# A nanobody against an EfeO-type cupredoxin-like domain

The target is an EfeO-type cupredoxin-like domain-containing protein from Solirubrobacterales, and the sequence shown may be only one domain of it. The site is made mostly of loops, where lysines and arginines lie among smaller and nonpolar residues. The binder is a 118-residue nanobody. Every structure and outcome here is a computed prediction, and none comes from an experiment.

Target sequence: MRKLASLLAVAAVGVFAADASSASRTISLKDDFFSPKSASVARNTTVTFRFAGRKAHNVVVTKGPVKFRSPTKASGTYRRKMTRKGTYTLVCTLHPGMNGKLTVR

Starting design: QVQLVESGGGLVQAGGSLRLSCVVSGSISSTNTMGWYRQAPGKQRELVAAILPRGKLYYVDSVKGRFTISKDNAKKTVYLQMNSLKPEDTADYFCNLESLGRPVYPVWGQGTQVTVSS

The predicted pose of the binder on its target:
């Protein structure tokens, strides 16, 4: 019988997945677009929205499990811990057509 | 509840000046963001100037050096001084307050028309 040596490696590598799931994710608001336009994160990831352009922007969830809206900002960041799985449609209400997508798995 | 009433719009020749006022009724906090937006015919409403938290001022590039936003806390009034006006500044001007809360949401006035003739 093979001793299923395939099981020993699984036990040793369980740690690196946890590090990836705990990292913050940055989404930049530039003039006039989200960068990246689409992002996917694990549940409980803290997403940092960075205001990286010259114009003022906001980030508003128009469709998704949780609706939120940042203050209007021209610089700095807005952070949100994403605790609910699903797909979030992001817009800047100051600039029509400035849209993004965030998927929380 | 908060209400905003704009005034000071009108007709002015290019190169002229106008001062818009926005009187706030109700309770406001120094942490509210207040600003002026404008909307020209056939265009979307755009931010012009804002007083951000801690009194930081923001202007869009097209009005920098020409427009000044300020407030008088005793009068609960936000002003937009508009100098060196251009025909391109013709628009309805709207006062805005970002209400505190979760989520933050905008409160709007009814607007005041500014028309700049050449």

Numbering runs sequentially along each chain and follows no antibody scheme. Target residues are always labelled as such, and all others belong to the binder.

In the starting model, framework residues Q44 and L47 rest on target P96 and L94 respectively. Y58 in CDR2 lies against target K55 and A56, while in CDR3, E98 meets target T72 and P106 meets target R69. Each variant is built from, and compared with, the best design so far, called the working design.

## CDR2 and the contacts of CDR3

The first variant is Y58R/E98K/V104L. Y58 covers target K55 and A56 and hydrogen-bonds to the backbone of the latter, E98 hydrogen-bonds to the side chain and backbone of target T72, and V104 grazes target R69. The combination is likely detrimental to binding. No reliable pose emerges. Losing hydrogen bonds while bringing positive charge to a basic surface is a plausible cause, though the mutations cannot be judged separately.

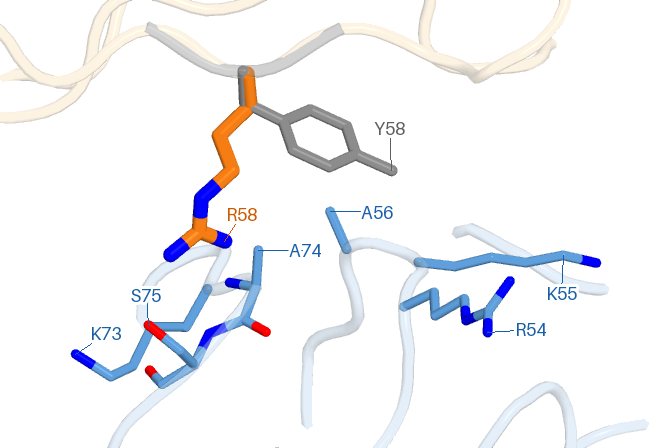
Y58R overlaid on the earlier pose near target K55 and A56, with the old side chain gray, the new one orange and target residues blue. These views use one predicted model apiece and draw its polar contacts as dashes; only those that persist from model to model count as bonds in the text.

Next comes L52Q/Y105R. L52 in CDR2 only brushes target T72, and Y105 in CDR3 only brushes target R69. With these mutations, the complex is predicted to form less readily. The binder has no dependable placement, and such faint original contacts do little to explain why.

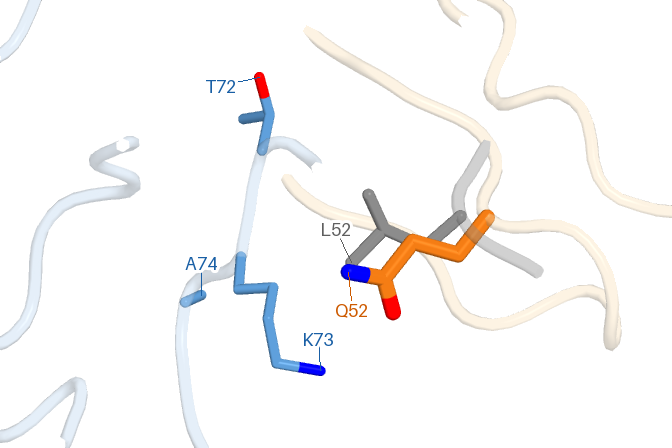
L52Q overlaid on the earlier pose, beside target T72, K73 and A74.

Y58L/Y105M replaces the tyrosine on target K55 and A56 and the one at the edge of target R69. The modelled interface is plausibly less stable, so the starting design stays in place. Again the pose is uncertain. Leucine keeps nonpolar bulk but has neither a flat ring nor a hydroxyl, which may matter, although Y105M could also contribute.

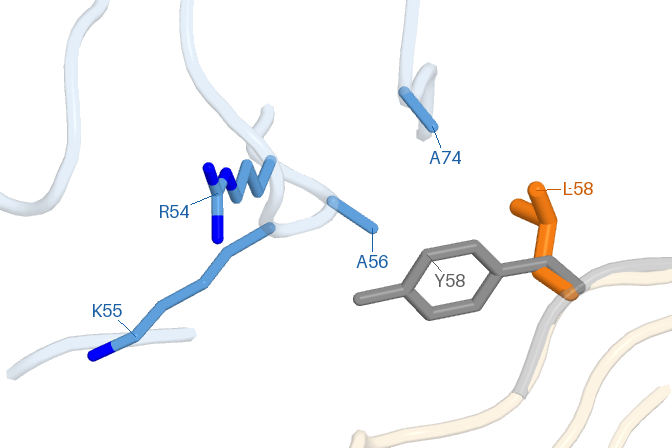
Y58L overlaid on the earlier pose, near target R54, K55, A56 and A74.

L52F changes only the leucine that skims target T72. It is predicted to benefit binding and becomes the working design. F52 lies across target T72, K73 and A74. A broad ring probably covers this stretch better than a branched leucine can, since threonine, alanine and the stem of lysine all offer carbon surface.

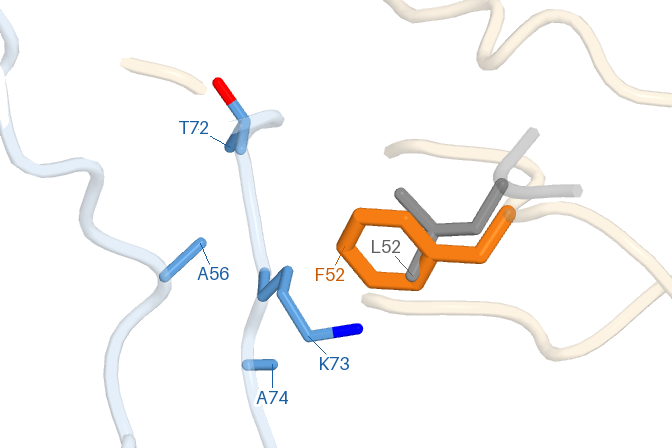
L52F with target A56, T72, K73 and A74.

F52W/Y58N/P106I alters that ring, along with Y58, which now also reaches target A74, and the proline against target R69. The complex is expected to form far less readily. No trustworthy pose remains. Tryptophan may be too large, or asparagine too short to stand in for tyrosine, but this variant cannot tell us which mutation is responsible.

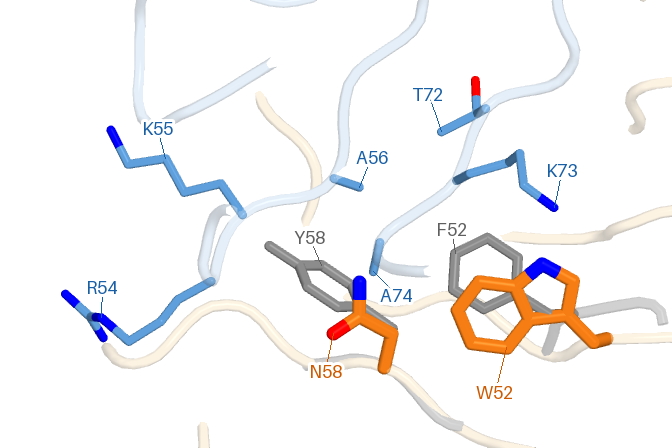
F52W and Y58N overlaid on the earlier pose, with target R54 to A56 and T72 to A74.

K56T/Y58S stays within CDR2. The binder's K56 hydrogen-bonds to target S75, and Y58 contacts target K55, A56 and A74. The computed interface is plausibly much less stable, and the design carrying L52F alone is retained. The placement of this variant is uncertain. Both new side chains are short, so their hydroxyls probably cannot reach the old partners.

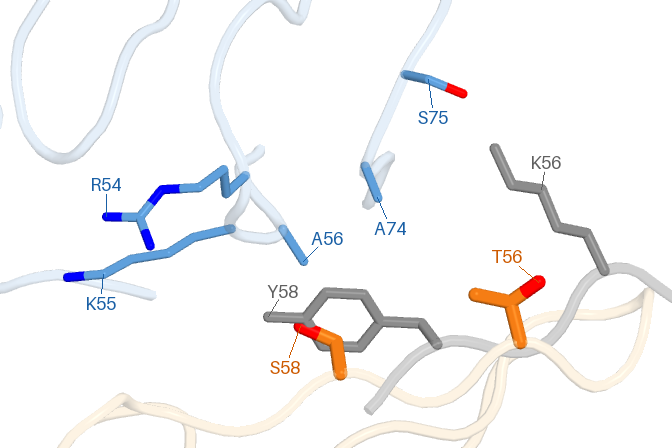
Y58S and K56T near target K55, A56, A74 and S75.

## CDR3 and the surface around target R69 and P71

In N32D/V104L/P106I, the CDR1 residue N32 has no lasting contact to begin with, while V104 now sits on target P71 and P106 on target R69. The set is likely beneficial for binding, and all three mutations are carried forward. D32 remains out of contact, and L104 and I106 keep their predecessors' partners. L100 also comes to rest on target P71 as E98 loses its touch there. Larger aliphatic groups may fit the proline ring and arginine stem better, but no one mutation can take the credit.

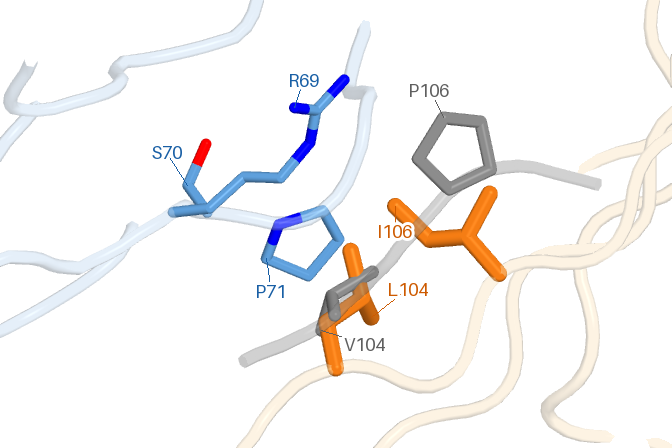
V104L and P106I beside target R69, S70 and P71.

I106A trims the isoleucine lying against target R69. The complex is predicted to form less readily, so I106 stays. Alanine makes no persistent contact with the target. Proline and isoleucine both reach the arginine, which suggests that this position needs more nonpolar bulk than a methyl group.

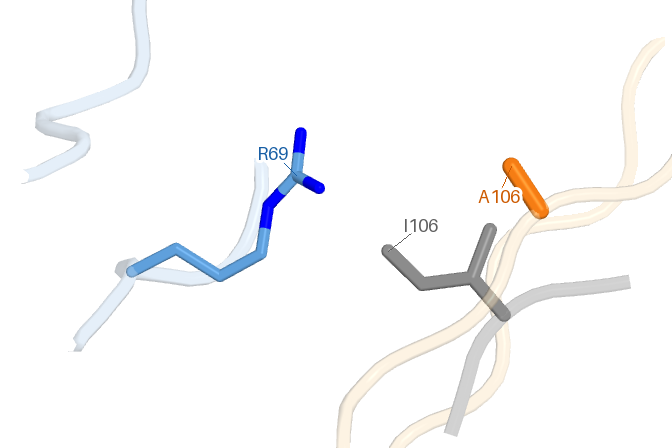
I106A next to target R69.

R102D reverses the charge of a CDR3 residue that has no consistent target partner. The modelled interface is plausibly more stable, and this variant becomes the working design. D102 forms a salt bridge with target R80, on a strand. The gain probably comes from that ion pair, perhaps helped by removing a positive charge from a basic neighborhood.

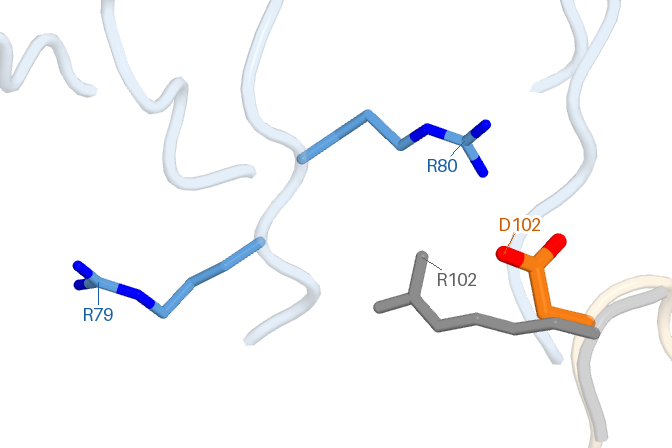
R102D with target R79 and R80.

L104R replaces a leucine that by now touches both target R69 and P71. It is likely very detrimental to binding. R104 keeps contact with target P71 and hydrogen-bonds to the backbone of target R69, and E98 touches target P71 again. A new hydrogen bond need not be a net gain: here it probably fails to repay the lost packing and the placement of one arginine beside another.

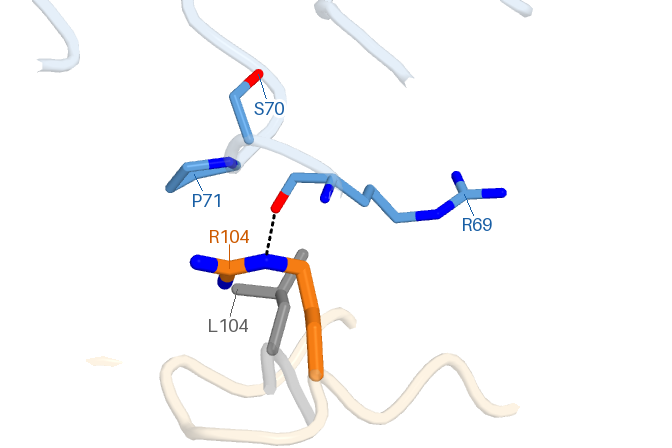
L104R beside target R69, S70 and P71.

## The region of target T72 and the rim of the interface

Y58R/E98Q changes the tyrosine on target K55, A56 and A74 and the glutamate bonded to target T72. The complex is expected to form much less readily. The model finds no convincing pose. Glutamine keeps the length of glutamate but not its charge, and arginine brings a positive charge near target K55, so either could be at fault.

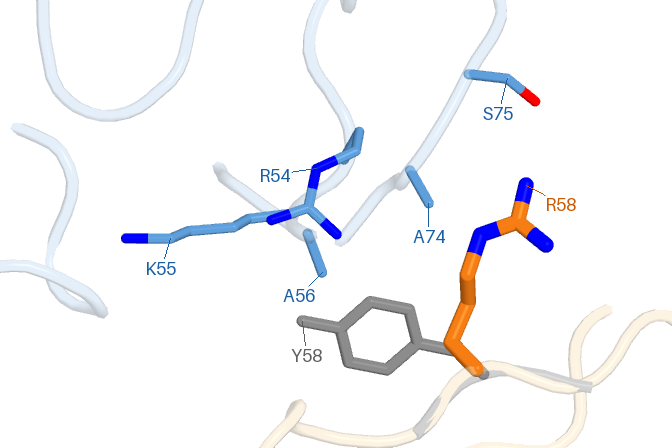
Y58R overlaid on the earlier pose, near target K55, A56, A74 and S75.

L104Q puts a neutral polar group in place of the leucine on target R69 and P71. The predicted interface is plausibly less stable, and L104 is kept. Q104 only grazes target R69 and leaves target P71, which E98 touches once more. Since glutamine also falls short, though by less than arginine, the position seems to prefer nonpolar packing, with positive charge an added cost.

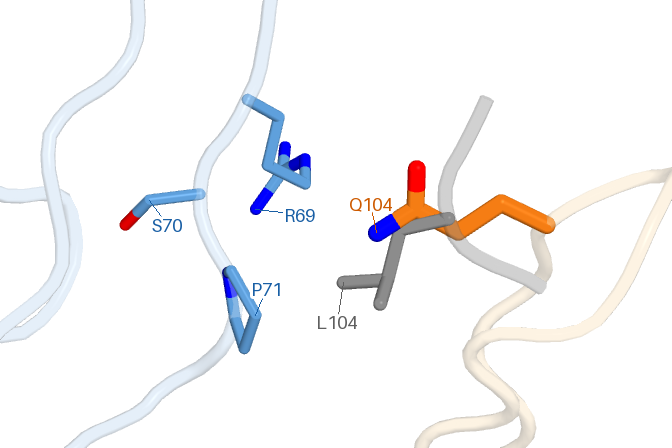
L104Q beside target R69, S70 and P71.

E98A removes the carboxylate that hydrogen-bonds to the side chain and backbone of target T72. This is predicted to be strongly detrimental to binding. The binder no longer has a well-defined placement. Because nothing else changes, the result points to E98 as an anchor, most likely through those hydrogen bonds.

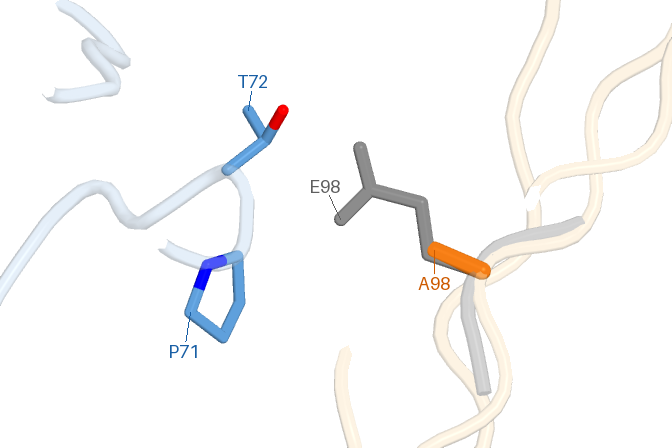
E98A overlaid on the earlier pose, near target P71 and T72.

G55D/Y105R changes the binder's G55 in CDR2 and Y105 in CDR3, neither of which holds a contact in the working design. The complex is computed to form more readily, and both mutations are carried forward. Neither new residue settles against the target, so contacts do not explain the gain. Y105R also appeared in the unfavorable L52Q/Y105R, which casts suspicion on L52Q, although the surrounding sequence has changed since then.

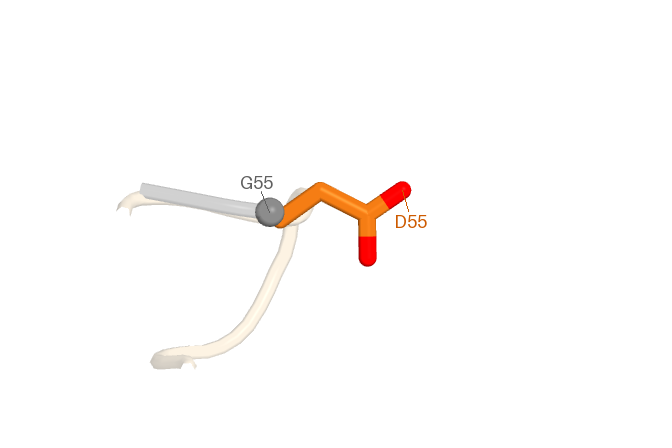
G55D, with no target residue close enough to be drawn.

E98D shortens the side chain bonded to target T72 by one methylene and keeps its charge. The modelled interface is plausibly far less stable, so E98 stays. No credible pose is found. Negative charge alone appears insufficient, and the carboxylate probably needs the full reach of glutamate to meet its partner.

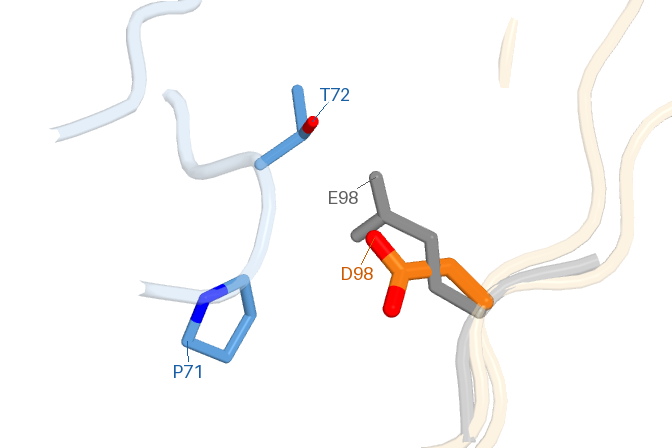
E98D overlaid on the earlier pose, near target P71 and T72.

## CDR2 against target T72 to A74

F52T exchanges the ring spanning target T72, K73 and A74 for a small polar side chain. It is likely very detrimental to binding. The pose becomes unreliable, presumably because threonine leaves most of that surface uncovered.

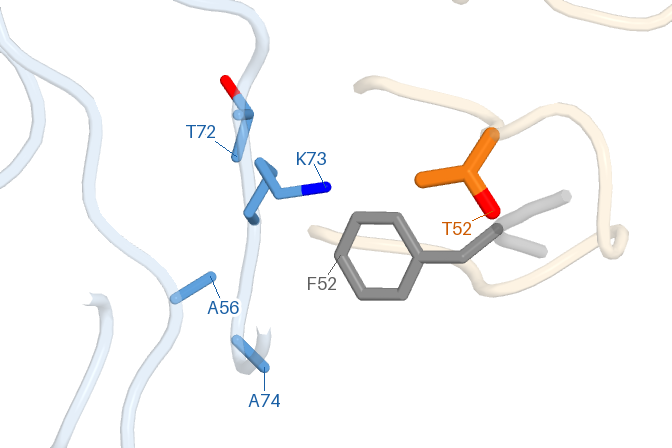
F52T with target A56, T72, K73 and A74.

F52M replaces the same ring with a flexible nonpolar chain. The complex is predicted to form far less readily, and F52 is retained. M52 touches only target K73, while Y58 loses both its hydrogen bond to the backbone of target A56 and its contact with target A74. Hydrophobicity alone seems not to be enough. The rigid ring may both cover the target and help hold Y58 in position.

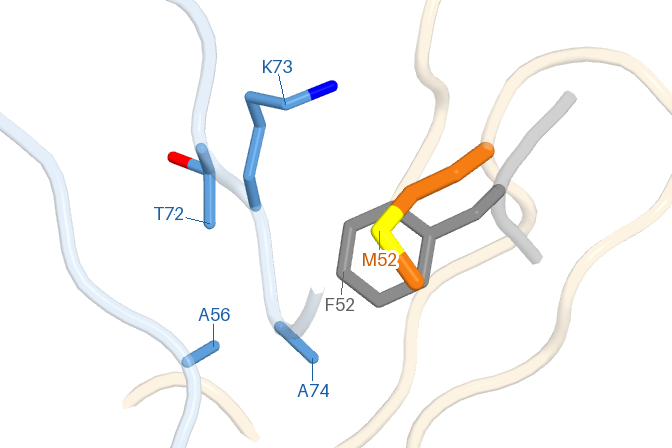
F52M with target A56, T72, K73 and A74.

## What this target wants from a binder

The best design overall carries N32D/L52F/G55D/R102D/V104L/Y105R/P106I. It is predicted to bind far better than the starting design, and its interface is modelled with confidence.

Final design: QVQLVESGGGLVQAGGSLRLSCVVSGSISSTDTMGWYRQAPGKQRELVAAIFPRDKLYYVDSVKGRFTISKDNAKKTVYLQMNSLKPEDTADYFCNLESLGDPLRIVWGQGTQVTVSS

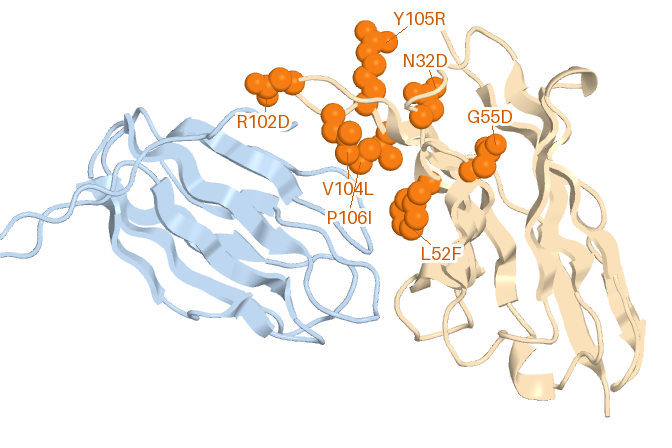
The whole final complex, with the target pale blue, the binder pale orange and the side chains that differ from the start as orange spheres.

In CDR2, the predictions favor phenylalanine at 52, lying flat across target T72 to A74. Leucine, methionine and threonine all do worse, and tryptophan is never tried alone. They also favor keeping Y58 against target K55, A56 and A74. Every variant that replaces it loses ground, though each carries other mutations too.

In CDR3, they favor glutamate at 98 for its hydrogen bonds to target T72, and aspartate at 102 to pair with target R80. Target R69 and P71 suit aliphatic partners, supplied by L100, L104 and I106. The two target arginines thus call for different chemistry: an opposite charge for target R80 and a nonpolar surface for target R69.

The framework contributes L47 against target L94 and a salt bridge from D61 to target R54, although K64 places a like charge near that same arginine. These positions are untested, and D32, D55 and R105 have no separately established role.

The predictions argue against shortening E98, giving up the ring at 52, shrinking I106 to alanine, or putting a polar side chain at 104, especially a positively charged one.